Designing a nanobody against a ribose-phosphate pyrophosphokinase domain

A lone methionine, set among the leucines of a helix, marks this site on a ribose-phosphate pyrophosphokinase N-terminal domain-containing protein from the FCB group. The binder is a 126-residue nanobody.

Target sequence: MPELKLFAGRSNPRLAERIAKLVGQRLGECQIRNFSDGEIWVKYAENIRGSDVFIIQSTNPPADNLMELLIMVDAARRASARRVTAVIP

Starting nanobody: QVQLVESGGGLVQAGGSLRLSCAVSGRTSSVYAVGWFRQAPGKEREFVAGIRWSTGRTYVADSAKGRFTISRDNAKNSVYLQMDSLKPEDTALYYCAALAEIARTGSGFIIPDLYWGQGTQVTVSS

The two are predicted to dock like this:
């Protein structure tokens, strides 16, 4: 069976932790950084190949929150996640 | 399903300008955002700029602020990347991408994915 992996963007970390506790899972390790030249970079610090990945991210304004979700979805597909699902409160 | 076609790439001298276009077609009602990415040889693909589809609000990566502008023409379902003050470091294959809902779960969660164009080459010579 594919493993379920739960990750959070930066928009509402407290809500993401509360959701993780309610479902009995820890948040997976994901690095989200802005480099000095302004590049947004996302790296999943766990092996998510073949996993069902859930991303918790509020997408309300500003546009940064939605763009961060876009980049997290791209990074998950590039890391060969089997399925990507967004939890958008 | 969503389809994306980029155009406007080419060869330009440093300090010059180009305008990239991305025509978005298909199930455009499922689109949340459209963004531009670029990939230079030997480097990872990087985000450049994006626009929220419903409102037109924009975000531009810090490396492109002040030089690149993203905009949208609702009548044509097109997104533009105006690139000014171009530098050789901007040389890359530029991709348009749409973040769109492809399905919903029974619990109402969203299954999103990215639809990609084929890319358009921008080459900035010194």
């Amino acid at each position: 069976m594919p493993e379920l992996k739960l990750f959070a963007g930066r928009s509402n970390p407290r809500l993401a932790e509360r959701i993780a506790k309610l479902v009995g899972q820890r948040l997976g390790e994901c690095q989200i950084r802005n480099f000095s030249d302004g590049e947004i970079w996302v790296k999943y610090a766990e092996n998510i190949r073949g996993s069902d990945v859930f991303i918790i991210q509020s997408t309300n304004p500003p546009a940064d929150n939605l763009m961060e979700l876009l980049i997290m979805v791209d990074a998950a597909r590039r890391a060969s996640a089997r399925r990507v699902t967004a939890v958008i409160p | 399903q969503v389809q994306l076609v980029e155009s406007g790439g080419g060869l330009v001298q440093a300090g010059g300008s180009l305008r990239l276009s991305c025509a978005v077609s298909g199930r455009t009602s499922s689109v949340y955002a459209v963004g531009w990415f670029r990939q230079a040889p030997g480097k990872e693909r990087e985000f450049v700029a994006g626009i929220r589809w419903s409102t037109g609000r924009t975000y531009v990566a810090d490396s492109a602020k002040g030089r690149f502008t993203i905009s949208r023409d609702n009548a044509k379902n097109s997104v533009y990347l105006q690139m000014d003050s171009l530098k050789p470091e901007d040389t890359a294959l530029y991709y348009c991408a749409a973040l769109a809902e492809i399905a919903r779960t029974g619990s109402g969660f969203i299954i999103p994915d990215l639809y990609w164009g084929q890319g358009t080459q921008v080459t900035v010579s010194s």

All structures and binding effects here are computed, not measured. Numbering runs sequentially along each chain. Each mutant is made from and compared with the template, the best design so far, and all mutations are in the binder.

Problem 1. Tyr32 rests on target Leu66, while Gly50 grazes target Met67 and Arg57 skims target Pro61, Pro62 and Ala63. Tell me if histidine in place of Tyr32, leucine in place of Gly50 and tryptophan in place of Arg57 together compromise binding. Solution. Yes, predicted binding is badly compromised, with no reliable placement. The larger side chains may crowd the interface, but no mutation can be singled out.

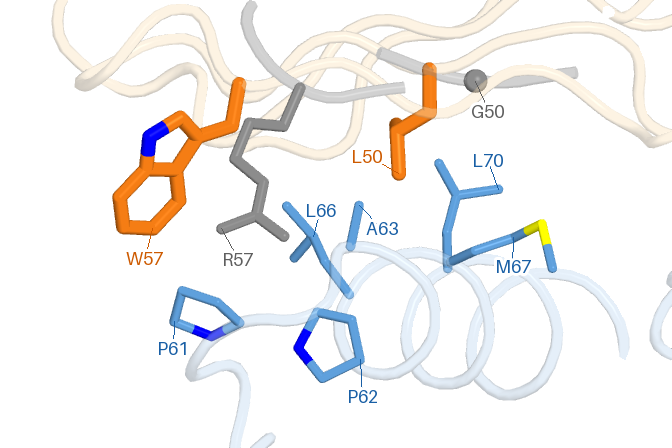
Leucine in place of Gly50 and tryptophan in place of Arg57 near target Ala63 and Met67, with old side chains gray, new ones orange and target residues blue. Here and below, any dashes link polar atoms that lie close in one sampled model; some don't hold up in repeat predictions, and the text doesn't count them.

Problem 2. Ile111 brushes target Arg83 through Thr85, Pro112 meets target Thr85 and Ala86, and Leu114 covers target Leu70, Val73 and Asp74. Rate valine, leucine and phenylalanine in their respective places: helps, hurts, or neutral? Solution. It hurts predicted binding greatly. The docking becomes uncertain, possibly because of added bulk at 112 or 114.

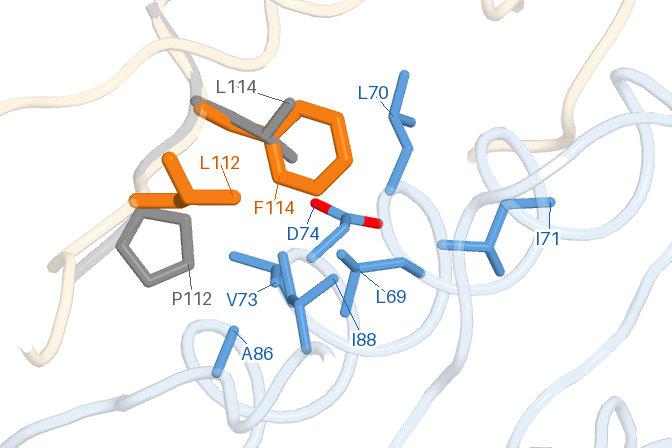
Leucine in place of Pro112 and phenylalanine in place of Leu114, overlaid on the template pose near target Val73 and Ala86.

Problem 3. Gly50 grazes target Met67. Gain, loss or no change from proline in its place? Solution. A large predicted loss, with no convincing complex. Proline's rigid ring may distort the backbone entering CDR2.

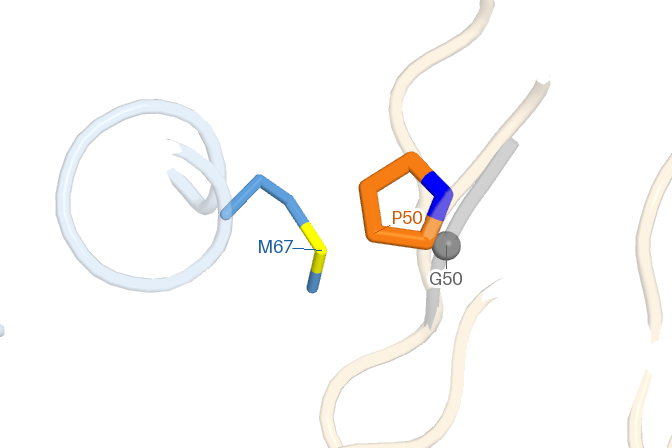
Proline in place of Gly50, overlaid on the template pose beside target Met67.

Problem 4. Asp113 forms a salt bridge with target Arg77. Should methionine in its place be avoided? Solution. Yes, modelled binding drops sharply. The pose is unresolved, plausibly because uncharged methionine cannot supply the bridge.

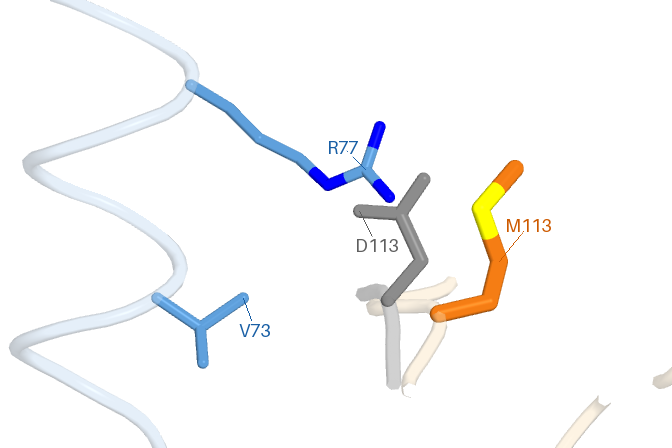
Methionine in place of Asp113 near target Val73 and Arg77.

Problem 5. Ile110 pairs backbones with target Ala86 and leans on target Ile88. Tell me if phenylalanine in its place compromises binding. Solution. Yes, severely, in the prediction. No dependable arrangement emerges, and the ring may be too bulky for the backbones to pair.

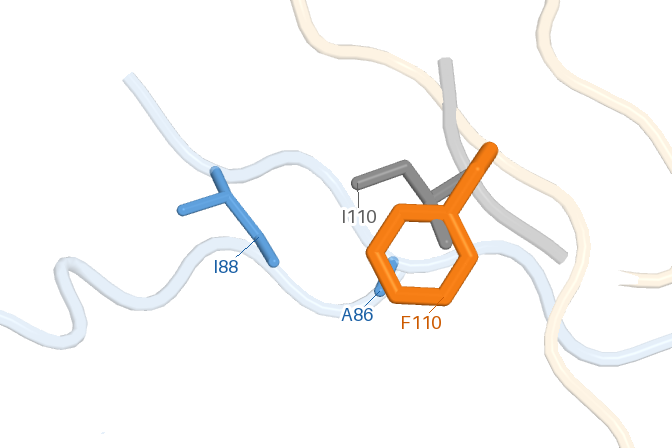
Phenylalanine in place of Ile110 near target Ala86 and Ile88.

Problem 6. Phe109 lies against target Phe54, Thr85 and Val87. Rate serine in its place: helps, hurts, or neutral? Solution. It hurts computed binding greatly and leaves the pose in doubt. Small, polar serine probably cannot cover this largely hydrophobic patch.

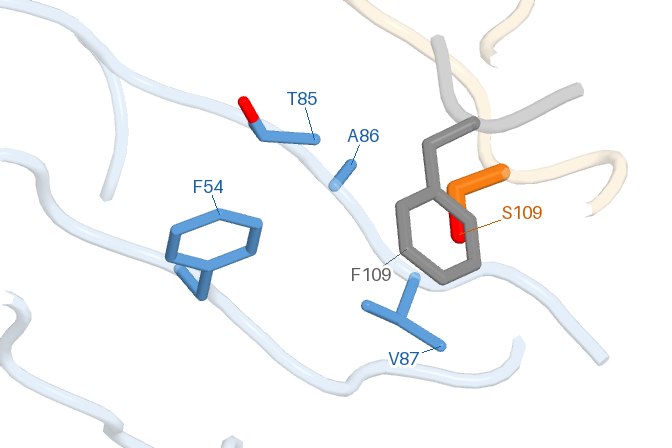
Serine in place of Phe109 near target Phe54, Thr85 and Val87.

Problem 7. Arg52 hydrogen-bonds to the backbone of target Thr59 and rests on target Leu66. Gain, loss or no change from tyrosine in its place? Solution. A heavy predicted loss, without a trustworthy pose. A stiff ring probably cannot reproduce arginine's flexible reach to the backbone.

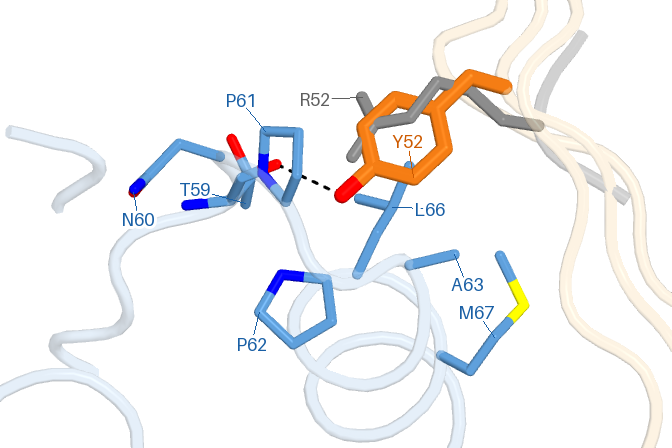
Tyrosine in place of Arg52 near target Thr59 and Leu66.

Problem 8. Leu99 contacts target Leu69, Leu70 and Val73, Ile111 brushes target Arg83 through Thr85, and Leu114 covers target Leu70, Val73 and Asp74. Should asparagine, glutamate and glutamine in their respective places be avoided? Solution. Yes, together they cut expected binding sharply. The complex is uncertain, perhaps because polar groups suit this greasy helix face poorly.

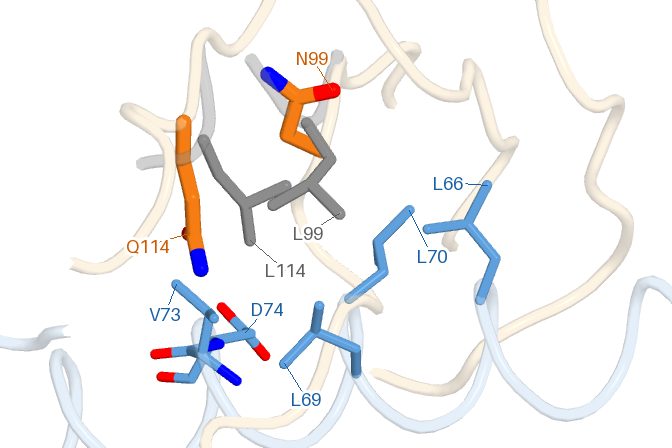
Asparagine in place of Leu99 and glutamine in place of Leu114, overlaid on the template pose near target Leu70 and Val73.

Problem 9. Ala33 sits against target Leu66. Tell me if isoleucine in its place compromises binding. Solution. Yes, predicted binding is far weaker, with no settled placement. There may be room for only a small side chain.

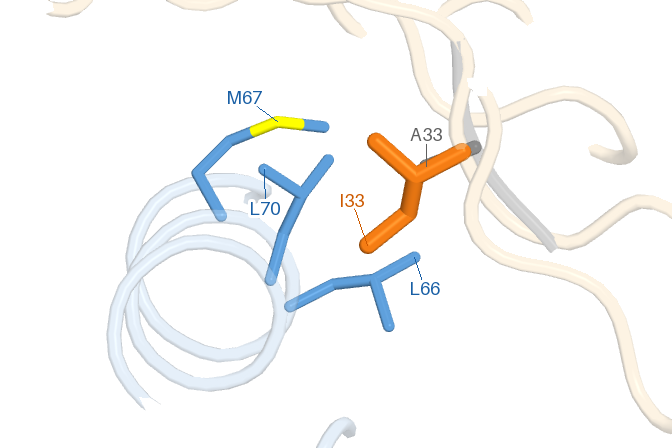
Isoleucine in place of Ala33, overlaid on the template pose near target Leu66.

Problem 10. Ser29 makes no lasting contact with the target. Rate phenylalanine in its place: helps, hurts, or neutral? Solution. It hurts modelled binding greatly, and the mutant cannot be reliably positioned. The contacts do not explain why.

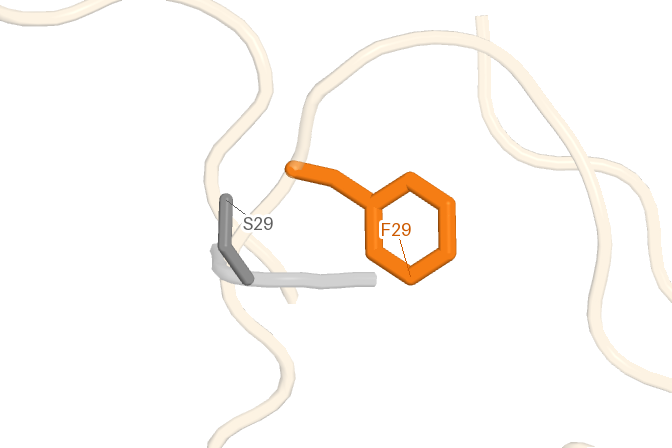
Phenylalanine in place of Ser29, overlaid on the template pose, with no target residue near enough to draw.

Problem 11. Ile51 only just reaches target Met67. Gain, loss or no change from phenylalanine in its place? Solution. Essentially no predicted change, so the template stays. The ring's contact is equally faint, suggesting that this side chain contributes little to the interface.

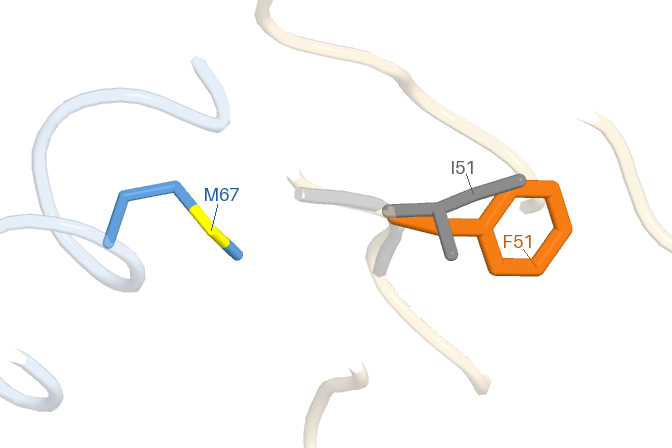
Phenylalanine in place of Ile51 near target Met67.

Problem 12. Ala103 has no regular target partner, Ile111 brushes target Arg83 through Thr85, and Pro112 meets target Thr85 and Ala86. Should glycine, leucine and alanine in their respective places be avoided? Solution. No, they boost predicted binding greatly, and this mutant becomes the template. The pose shifts, Leu111 settles on target Thr85 and Val87, and Ala112 pairs backbones with target Ala86. Binder Glu46 leaves the like charge of target Asp37, binder Ser63 loses its hydrogen bond there, and binder Tyr59 leaves target Ile40. Replacing proline frees a backbone NH, which may favor strand pairing. However, the mutant with Leu112 also freed it and fared badly, and no mutation here is tested alone.

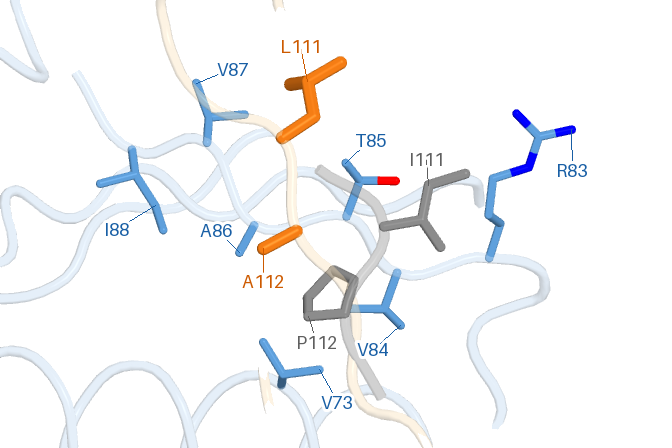
Alanine in place of Pro112 and leucine in place of Ile111 near target Thr85, Ala86 and Val87.

Problem 13. Arg57 now has no consistent target contact. Tell me if serine in its place compromises binding. Solution. It doesn't; it strengthens predicted binding and is carried forward. Ser57 grazes target Ala63, and binder Tyr59, Ala61 and Leu99 gain packing against target Ile40, Glu39 and Leu70, respectively. Shedding a long, charged side chain may let the binder sit closer.

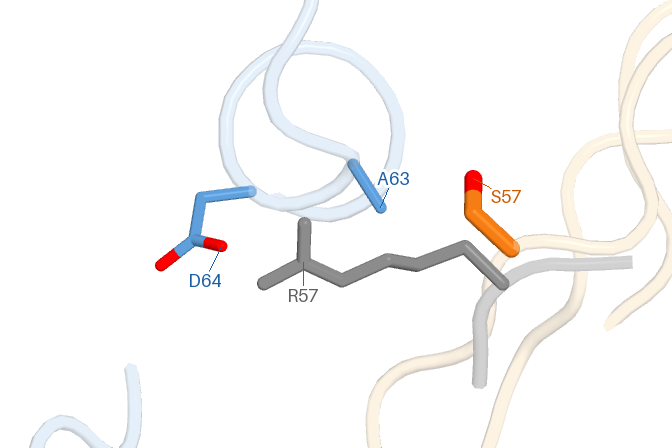
Serine in place of Arg57 near target Ala63 and Asp64.

Problem 14. Leu111 rests on target Thr85 and Val87. Rate tyrosine in its place: helps, hurts, or neutral? Solution. It hurts computed binding. Tyrosine keeps those partners and binder Tyr32 reaches target Ile88, but binder Asp113 loses its salt bridge with target Arg77. The larger ring may nudge CDR3 out of position.

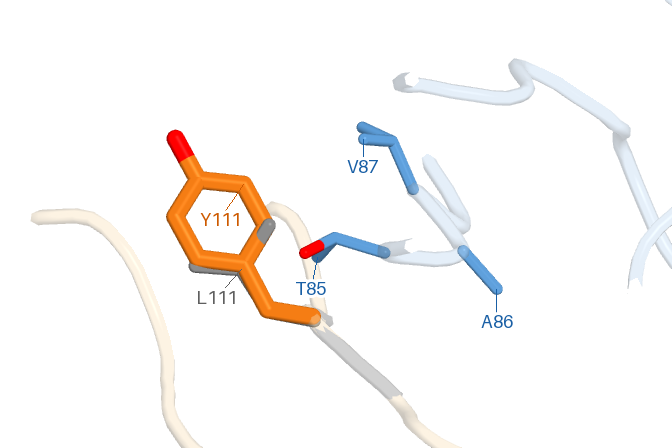
Tyrosine in place of Leu111 near target Thr85 and Val87.

Problem 15. Leu99 nestles against target Leu69 and Leu70. Gain, loss or no change from valine in its place? Solution. A large predicted loss. Valine keeps only target Leu70. Binder Phe37 gains that contact too, but binder Tyr59 and Ala61 leave target Ile40 and Glu39. The position seems to need leucine's length as well as its hydrophobicity.

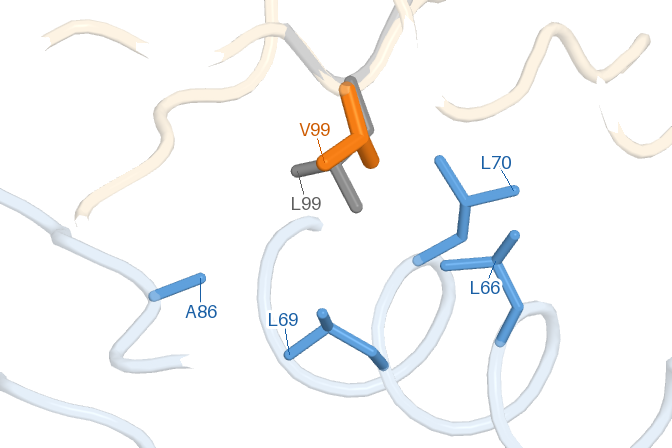
Valine in place of Leu99 near target Leu69 and Leu70.

Problem 16. Ser57 lightly contacts target Ala63. Should asparagine in its place be avoided? Solution. Not necessarily; it is predicted to be about neutral, and the template keeps serine. Asparagine finds no steady partner, and binder Ala61 leaves target Glu39. The earlier gain therefore probably owes more to removing arginine than to serine's own contact.

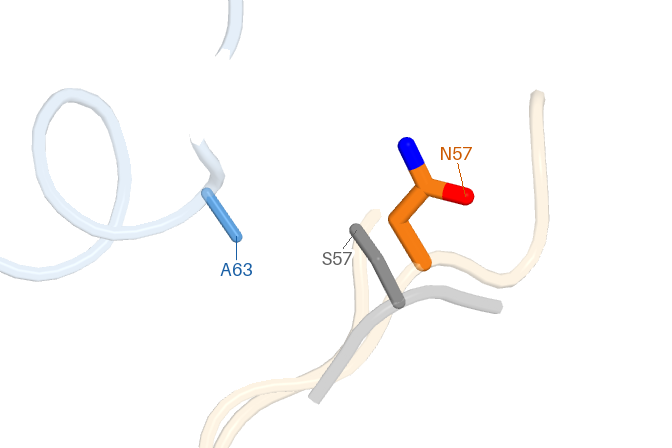
Asparagine in place of Ser57 near target Ala63.

Problem 17. Asp113 makes a salt bridge with target Arg77. Tell me if glutamate in its place compromises binding. Solution. It doesn't; modelled binding strengthens, and the template takes this mutation. Glu113 bridges to target Arg83 instead and hydrogen-bonds to target Thr85. Binder Tyr32 gains a hydrogen bond to target Thr59 and packing on target Thr59 and Leu66, while binder Tyr59, Ala61 and Leu114 leave target Ile40, Glu39 and Asp74, respectively. The extra methylene probably carries the same charge to better-placed partners.

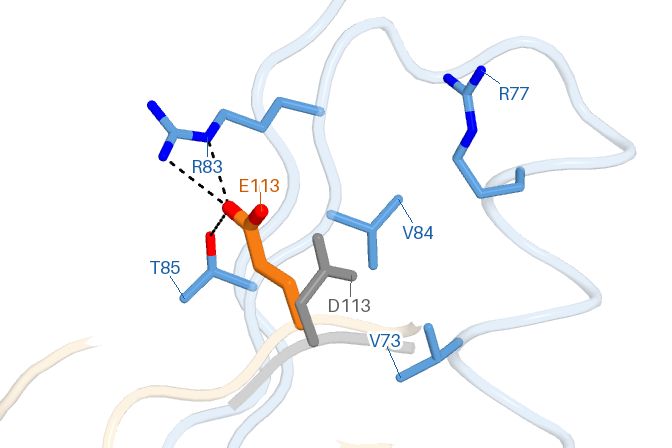
Glutamate in place of Asp113 near target Arg77, Arg83 and Thr85.

Problem 18. Arg52 still hydrogen-bonds to the backbone of target Thr59 and leans on target Leu66. Rate phenylalanine in its place: helps, hurts, or neutral? Solution. It hurts predicted binding. The ring touches both residues but lacks the hydrogen bond, and binder Tyr32 leaves target Leu66. As with tyrosine, aromatic bulk seems a poor substitute for a flexible donor.

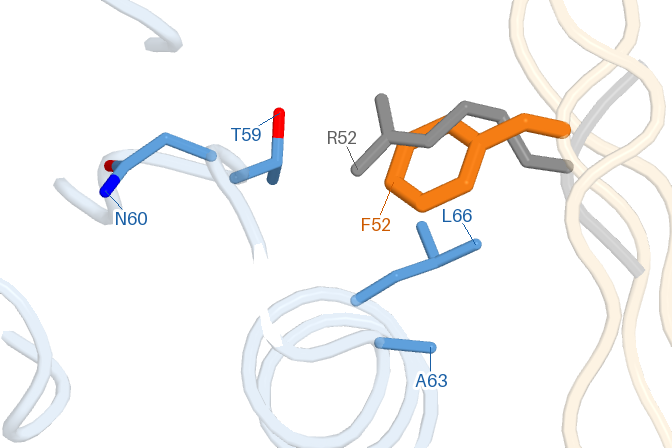
Phenylalanine in place of Arg52 near target Thr59 and Leu66.

The best design is mutant 17, predicted to bind far better than the starting nanobody. It carries Ser57, Gly103, Leu111, Ala112 and Glu113.

Final sequence: QVQLVESGGGLVQAGGSLRLSCAVSGRTSSVYAVGWFRQAPGKEREFVAGIRWSTGSTYVADSAKGRFTISRDNAKNSVYLQMDSLKPEDTALYYCAALAEIGRTGSGFILAELYWGQGTQVTVSS

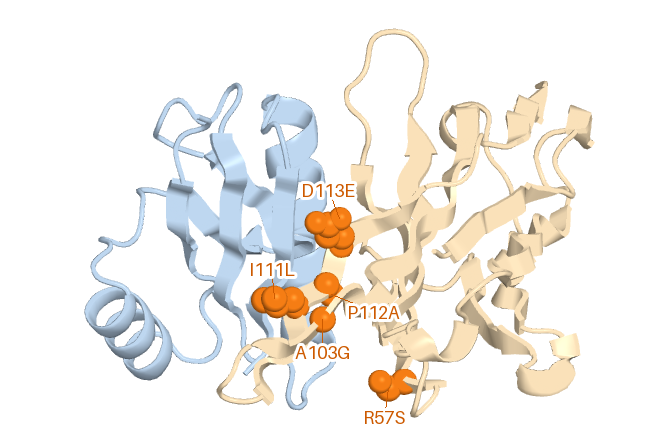
The final complex, with the target pale blue, the binder pale orange and side chains that differ from the start as orange spheres.

The predictions favor a binder whose CDR3 runs along the target's strand, with Ile110 and Ala112 pairing backbones with target Ile88 and Ala86. They favor a large hydrophobe at binder position 109, finally against target Ile19, Val87 and Pro89, along with leucine at 111 and a long acidic side chain at 113 for target Arg83. On the target's helix, they favor a full-length leucine at binder position 99 and a small residue at 33, while binder Phe47 and Tyr59, never mutated here, cover target Met67. In CDR2 they favor arginine at 52 and a modest, uncharged polar residue at 57.

In the binder, the predictions argue against aromatic rings at 29, 52, 110 and 111, proline at 50, added bulk at 33, smaller side chains at 99 and 109, and loss of the negative charge at 113.